A patch of protein surface that mixes isoleucines and aromatic rings with charged groups and exposed backbone poses a double problem: a binder must cover the nonpolar side chains without leaving the polar groups stripped of water and unpaired. The target here, a cold shock domain-containing protein from an unclassified Bradyrhizobium, presents such a surface.

Target sequence: MNGYGTIETIYRQLGIGVIKKENGEQVIFTAGAVKGGDAGFQDLTEGDKVHYRVFKDQIGSIGIARDVWTKHESK

The binder is a nanobody, starting from this sequence: QVQLVESGGGLVQPGGSLRLSCAASRSISNMLLVGWYRQAPGKERESVASHIITGRIDYADSVKGRFTISRDNAKNTVYLQMNSLKPEDTAVYYCTTRELGGRENSWGQGTQVTVSS

A model of the two together, with the target as the first chain:
């Protein structure tokens, strides 16, 4: 499932981030899910708009993204 | 691969309490999430409680106020305290974890909880 959201929080020491969807729900991602790997992850900041892909393997109410990229990288 | 072993299930009367434990074969302090699912006969497996590495805890609406998930990182153990048990809580309860960066969850074999007069 593809989606679009805003970086809400980045936990740089843990290598994870949280995306907030327009409906208020959250999606978690790891640095390894980001296009460009660690460099791409370090370029992300809170407030950035990102695209993501989520698989049906979530636990609880929160999804886990497998691919995360910015608008410009999808071109 | 993380191995998970649940314990603490059993037969209990309505209104009673049980504490489930889940022993992990590795450290749980860096897991992306730890959680409890349950599956009743003829039903799909459903989420009961989850504890996410960000500190967020989620509960199914049907168990809020009665169940509490907790963890002891020093013992690599996840707990589910179940109070005010109802017949509807009868199910096999499974512990699950997802490693940070992992693509799939690890699951235990389950422990039976039966709430019956």
């Amino acid at each position: 499932m593809n989606g679009y959201g805003t970086i809400e929080t980045i936990y740089r020491q843990l290598g994870i981030g949280v995306i907030k969807k327009e409906n208020g729900e959250q999606v978690i991602f790891t640095a390894g899910a980001v296009k460009g790997g660690d460099a791409g992850f370090q370029d992300l900041t809170e407030g950035d708009k990102v695209h993501y892909r989520v698989f049906k393997d979530q636990i609880g109410s929160i999804g886990i993204a497998r691919d995360v990229w910015t608008k410009h990288e999808s071109k | 691969q993380v191995q998970l072993v649940e314990s603490g299930g059993g037969l209990v009367q309505p209104g009673g309490s049980l504490r489930l434990s889940c022993a992990a074969s590795r450290s749980i302090s860096n897991m992306l999430l730890v959680g409890w699912y349950r599956q009743a006969p003829g039903k799909e497996r459903e989420s009961v409680a989850s504890h996410i590495i960000t500190g967020r805890i989620d509960y199914a609406d049907s168990v809020k106020g009665r169940f509490t998930i907790s963890r002891d990182n020093a013992k690599n153990t996840v707990y589910l305290q179940m109070n005010s048990l109802k017949p509807e809580d009868t199910a096999v309860y499974y512990c699950t974890t997802r490693e940070l960066g992992g693509r799939e969850n690890s699951w235990g074999q389950g422990t039976q909880v039966t709430v019956s007069s």

All structures and binding changes described here are computational predictions, not observations. Residues are numbered sequentially along each chain, not by an antibody scheme. Each set of edits is made on the working design, the best so far. At first this is the starting nanobody, which cannot be placed on the target with confidence.

## Design 1

With R56K+L100I+G101D, predicted binding is essentially unchanged. The edits keep a positive charge in CDR2, reshape a nonpolar side chain in CDR3 and add an acid beside it. No reliable binding geometry emerges, and the starting sequence remains the working design.

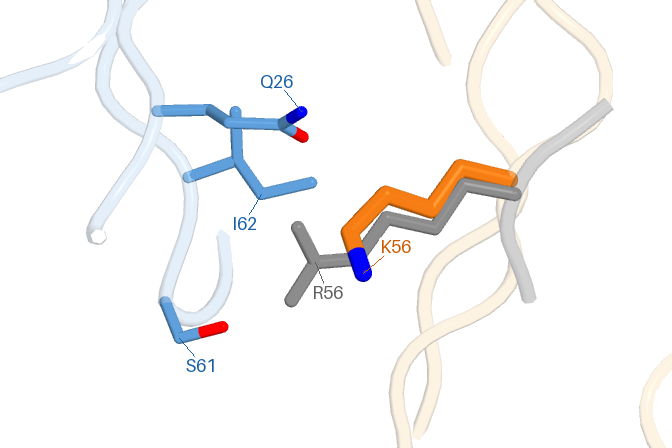
Binder edit R56K is shown with the old side chain in gray, the new one in orange, and target residues Q26, S61 and I62 in blue. In every panel, a dashed line is a polar contact in that particular model; the text follows the consensus of the predictions, so the two can differ.

## Design 2

L33Y+I52L+N105L is predicted to bind about as well as the working design. An aromatic ring enters CDR1, a branch shifts in CDR2, and a CDR3 amide becomes nonpolar. The nanobody's position stays uncertain, and the edits are dropped.

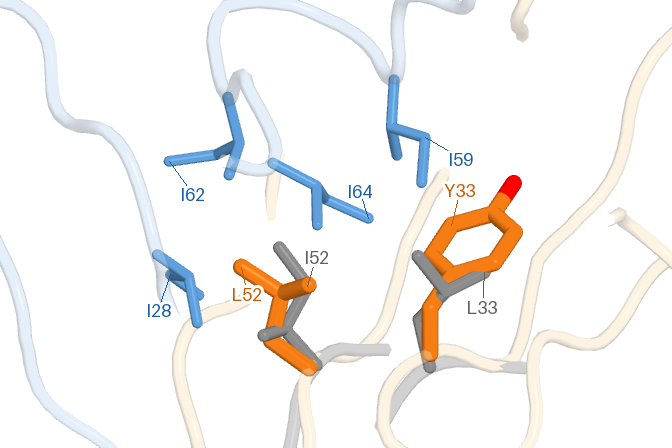
Binder edits I52L and L33Y appear with target I28, I59, I62 and I64.

## Design 3

L33Y+D58I+R98G reduces predicted binding and is discarded. Two charges disappear, and glycine may loosen CDR3, but there are no trustworthy contacts to explain the loss.

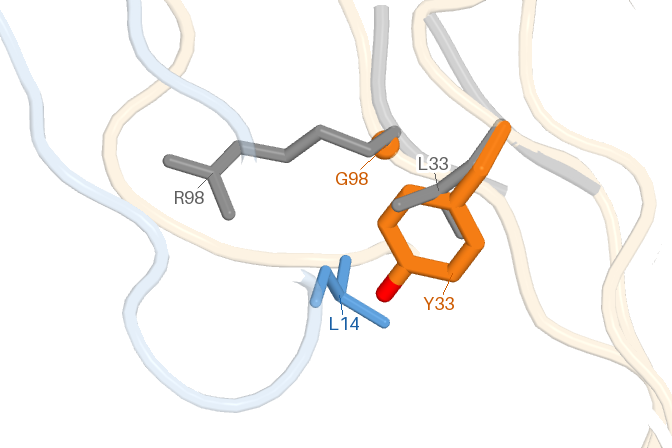
Binder edits L33Y and R98G are drawn with target L14, the old binder overlaid on the new pose.

## Design 4

L33E+D58N+N105D is predicted to bind more weakly. Acids enter CDR1 and CDR3 while one leaves CDR2. Carboxylates are costly to bury, though the placement is too uncertain to show whether that applies. The working design stands.

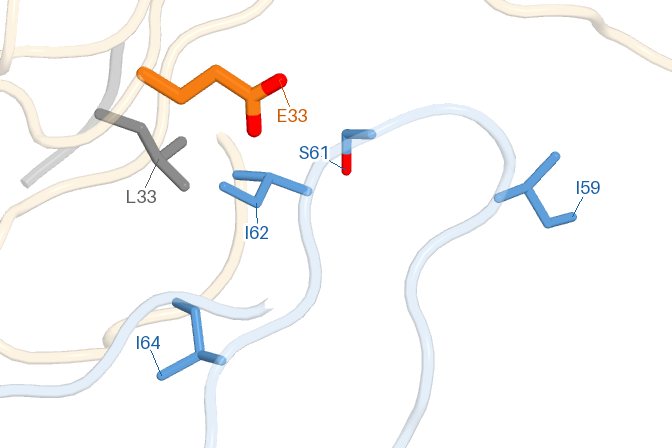
Binder edit L33E is shown with target I59, S61, I62 and I64.

## Design 5

Predicted binding falls with L32S+I53D+R56K, which is rejected. Two nonpolar loop residues become polar or charged, perhaps removing useful packing surface, but no dependable complex supports that inference.

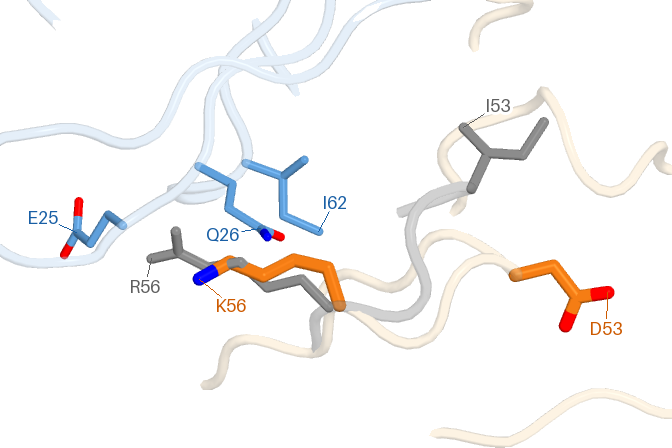
Binder edits R56K and I53D appear with target E25, Q26 and I62, the old binder overlaid on the new pose.

## Design 6

T54E+R98K+L100F leaves predicted binding about level. An acid in CDR2, combined with a different base and an aromatic ring in CDR3, still gives no settled orientation. None of the edits is kept.

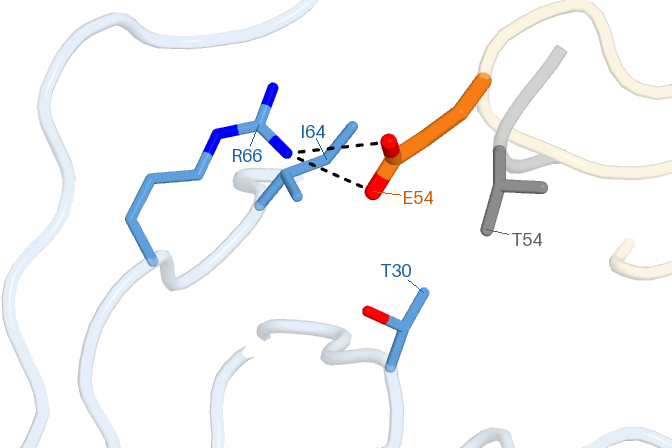
Binder edit T54E is drawn with target T30, I64 and R66, the old binder overlaid on the new pose.

## Design 7

L32I+L100F+N105W is predicted to bind worse and is set aside. CDR3 gains two aromatic side chains and CDR1 a differently branched one, yet the complex remains too ill defined to suggest a cause.

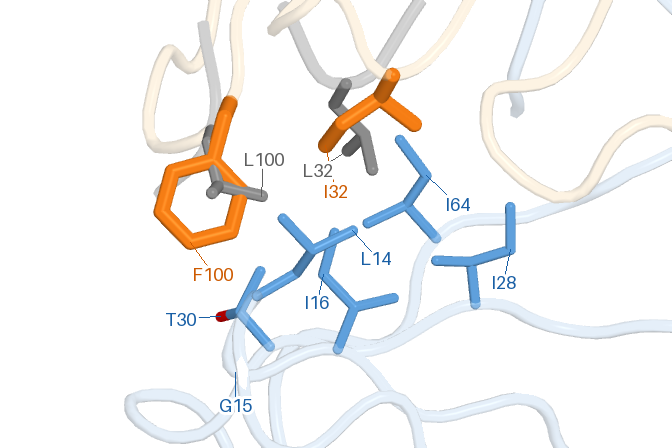
Binder edits L100F and L32I are shown with target L14, I16, I28, T30 and I64.

## Design 8

For I53W+T54W+N105Y, predicted binding is reduced. Adjacent tryptophans in CDR2 and a tyrosine in CDR3 offer ample surface, but large rings generally help only where their shape fits, and no credible fit appears. The starting sequence is still the working design.

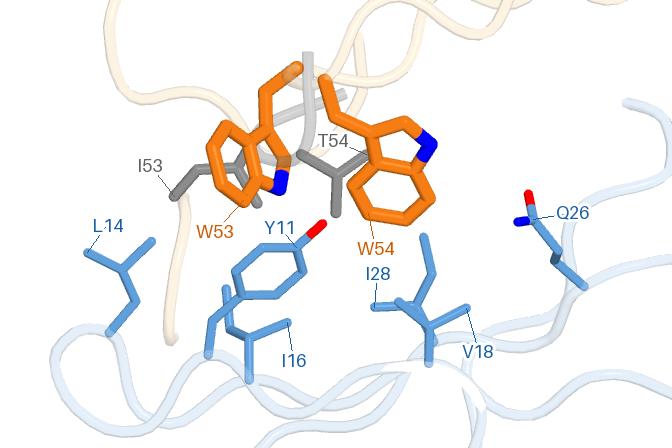
Binder edits T54W and I53W appear with target Y11, L14, I16, V18, Q26 and I28.

## Design 9

I52P+D58N+L100R is predicted to bind far more tightly and becomes the working design. The nanobody now has a well-defined position. In CDR2, P52 rests against target I28 and I62, while N58 only grazes I62. In CDR3, R100 hydrogen-bonds to the backbone of target L14 and lies against I16.

Proline supplies a compact nonpolar ring and restricts the backbone, which may shape CDR2 for the target's isoleucines. Arginine can pack with its long stem while donating a hydrogen bond that leucine cannot make. Both are plausible contributions, but the three edits arrive together and none can be credited alone.

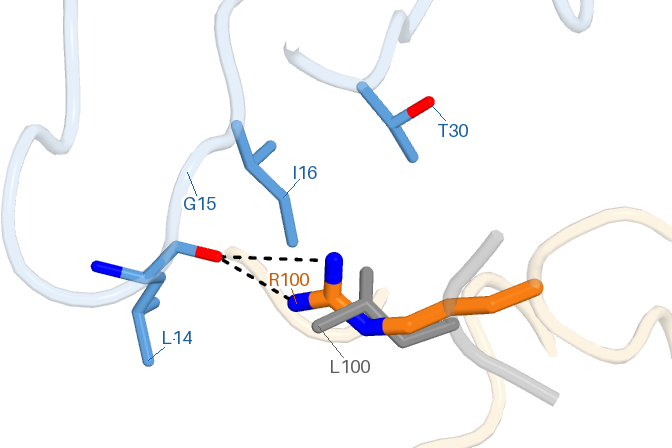
Binder edit L100R is shown with target L14, G15, I16 and T30.

## Design 10

I53L+R98L+R103L is predicted to bind far more weakly and is discarded. In the working design, binder I53 touches target I16. Binder R98 lies across target F55 and I64 and hydrogen-bonds to the D57 backbone, and binder R103 also meets F55.

After the edits, the defined complex is lost. Replacing R103 should relieve repulsion from nearby target R66, but any benefit is apparently outweighed, perhaps because leucine has neither the reach nor the hydrogen bonding of arginine.

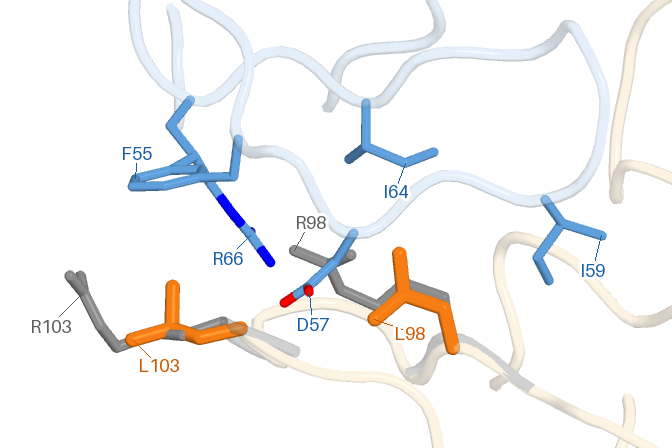
Binder edits R98L and R103L appear with target F55, D57, I59, I64 and R66.

## Design 11

With T54I+R56D+R100I, predicted binding drops sharply, so the working design stays. Before the edits, binder T54 contacts target Y11, while binder R56 forms a salt bridge with target E8 and leans on Q26. Afterward, no placement is reliable.

Aspartate at 56 would bring negative charge toward E8, and the side chain of I100 cannot hydrogen-bond to the target's L14 backbone. Either could account for the loss, and the separate effect of T54I cannot be read from this combination.

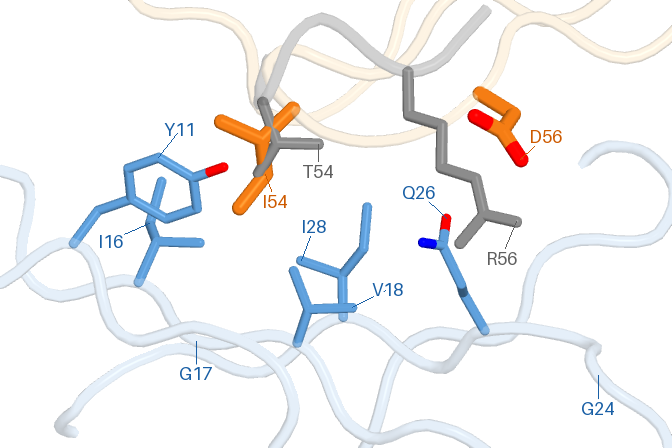
Binder edits T54I and R56D are drawn with target Y11, I16, V18, G24 and Q26.

## Design 12

R56K+R98H+G102R improves predicted binding, and all three edits pass into the working design. Binder K56 lacks the salt bridge to target E8 but makes a backbone hydrogen bond with Q26. Binder H98 retains the packing against target F55 and I64 without the bond to D57, and the new R102 merely brushes F55.

These local changes hardly explain the gain, which may arise elsewhere. Binder S50 acquires a hydrogen bond to the target's I59 backbone and contact with I62, and binder N58 bonds to target S61. An unfavorable approach between binder E104 and target D57 also disappears. Against this, binder R100 and N105 lose their packing with target I16 and I59, respectively.

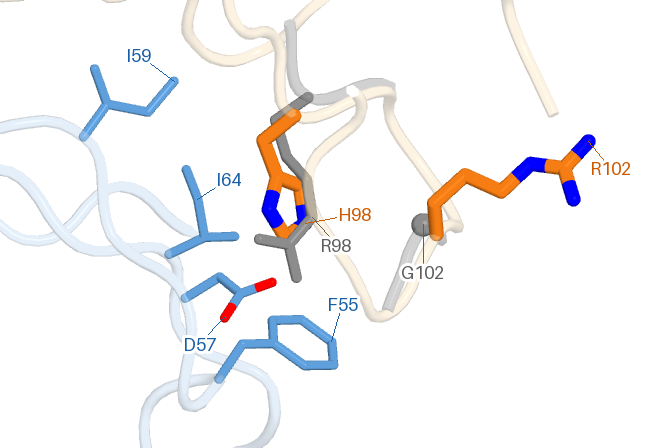
Binder edits R98H and G102R are shown with target F55, D57, I59 and I64.

## Design 13

L32V+S50V+T97I is predicted to bind much worse and is not kept. In the working design, binder L32 reaches target T30 and I64, S50 sits against target I59 and I62, and T97 only skims I59. Valine shortens the side chain at 32 and removes the hydroxyl at 50, where there was a hydrogen bond to the I59 backbone. The complex is no longer well defined, suggesting that shape matters here more than added hydrophobicity.

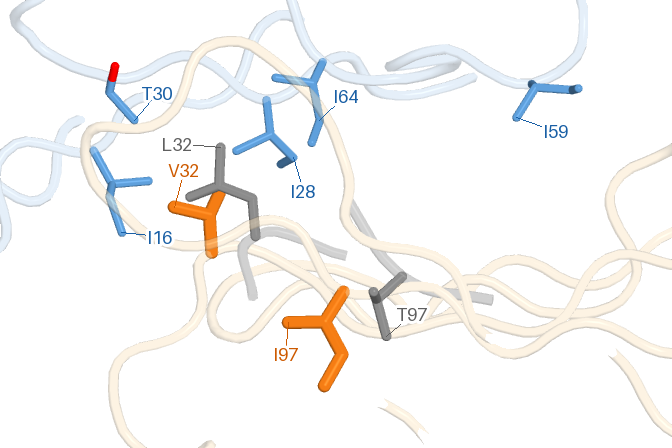
Binder edits L32V and T97I appear with target I16, I28, T30, I59 and I64.

## Design 14

Predicted binding is greatly reduced by L33W+S50I+R103N, and the edits are dropped. Binder L33 had nestled among target I59, I62 and I64, with S50 touching the first two. Enlarging both side chains may crowd this target loop, while the short N103 may fail to reach target F55. With no secure position for the variant, these remain inferences.

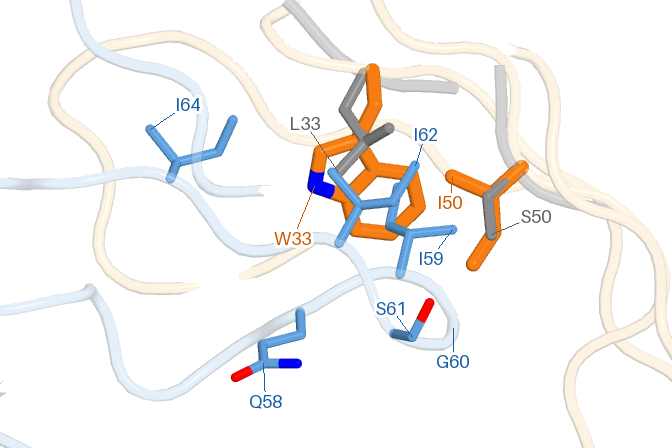
Binder edits L33W and S50I are drawn with target I59, G60, S61, I62 and I64, the variant overlaid on the earlier design's pose.

## Design 15

L32Y+L33Y+R100K is predicted to bind far more weakly, leaving the working design in place. The two CDR1 leucines had together covered target T30, I59, I62 and I64, and broad, hydroxyl-tipped rings may fit that surface poorly. Lysine keeps the charge at 100 but may not reproduce arginine's bond to the target's L14 backbone or its contact with T30. The variant's own contacts cannot be assigned reliably.

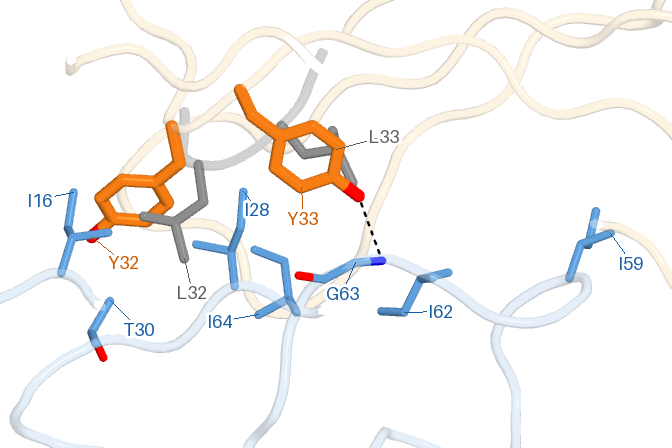
Binder edits L33Y and L32Y are shown with target I16, I28, T30, I59, I62 and I64.

## Design 16

H98R+G101S+N105D causes a large fall in predicted binding and is rejected. Binder H98 had rested on target F55 and I64, and G101 had no consistent partner. Binder N105 had lain against target D57, with hydrogen bonds involving backbone at D57 and Q58.

Aspartate at 105 would put one acid beside another, a plausible reason why the defined complex is lost. Serine at 101 might also restrict the loop. Arginine at 98 is a less likely cause, since design 9 accommodates it.

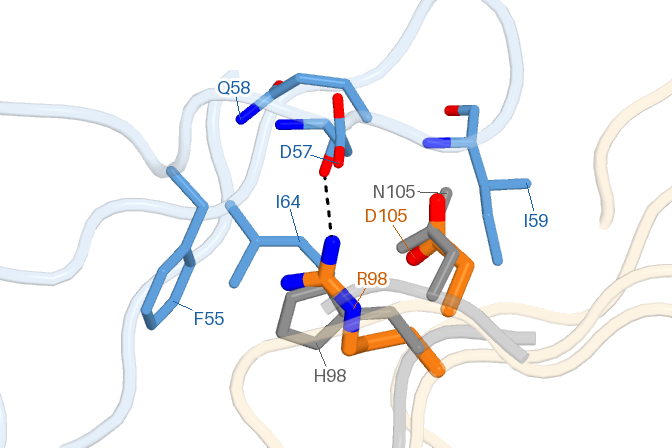
Binder edits H98R and N105D appear with target F55, D57, Q58, I59 and I64.

## Design 17

T54I+K56R+H98R is predicted to bind more tightly and becomes the working design. Where binder T54 touched only target Y11, I54 also covers I16, G17 and V18, a largely nonpolar strand surface suited to a hydrocarbon side chain. Binder R56 recovers the salt bridge to target E8, bonds to the G24 backbone and packs against Q26 while keeping the backbone hydrogen bond there. Binder R98 regains its bond to the target's D57 backbone. Elsewhere, binder L32, L33 and N105 gain contact with target I16, I28 and I59, respectively.

The gain cannot be divided among the edits. T54I and H98R also occur in designs 11 and 16, respectively, which shows that an edit from a poor combination can belong to a favorable one.

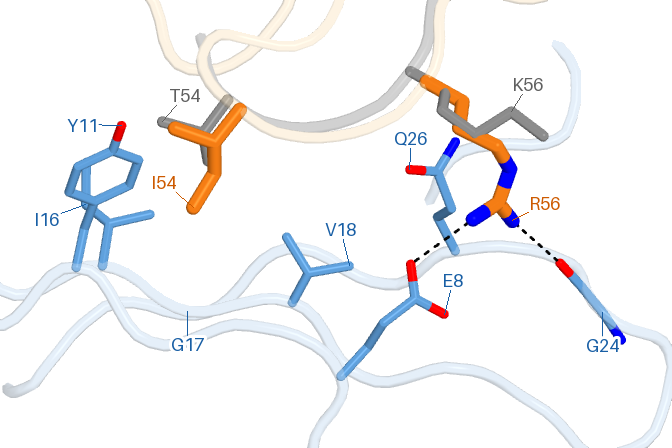
Binder edits T54I and K56R are drawn with target E8, Y11, I16, G17, V18, G24 and Q26.

## The resulting interface

Design 17 is the best overall and is predicted to bind far better than the starting nanobody. Its net edits are I52P+T54I+D58N+L100R+G102R, since positions 56 and 98 have returned to arginine.

Final sequence: QVQLVESGGGLVQPGGSLRLSCAASRSISNMLLVGWYRQAPGKERESVASHPIIGRINYADSVKGRFTISRDNAKNTVYLQMNSLKPEDTAVYYCTTRERGRRENSWGQGTQVTVSS

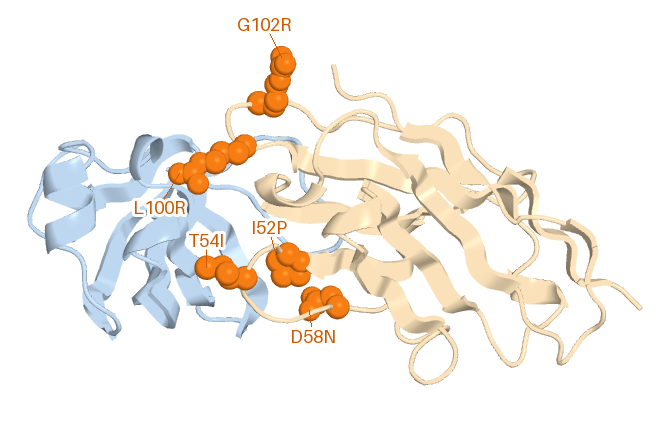
The whole final complex has the target in pale blue, the binder in pale orange, and side chains that differ from the start as orange spheres.

The predictions favor a center of moderately sized nonpolar side chains. Binder L32, L33 and P52 together cover target I16, I28, I59, I62 and I64, while I53 and I54 extend the packing from target I16 toward Y11 and V18. A small serine at binder position 50 and framework Y37 meet the target loop around I59.

Around this center, they favor long or hydrogen-bonding side chains, often paired with target backbone. Binder R56 serves target E8 and G24, R98 spans target F55 and the D57 backbone, and R100 reaches the backbone of target L14 and G15. Neutral amides at binder positions 58 and 105 engage target S61 and Q58, respectively.

They disfavor combinations that put aromatic rings at binder positions 32 and 33, enlarge position 50, replace the contacting CDR3 arginines with aliphatic residues, or place acids at 56 and 105, near target E8 and D57. Because every design carries several edits, these are inferred preferences: close nonpolar fit in the middle, with matched charges and hydrogen bonds around it.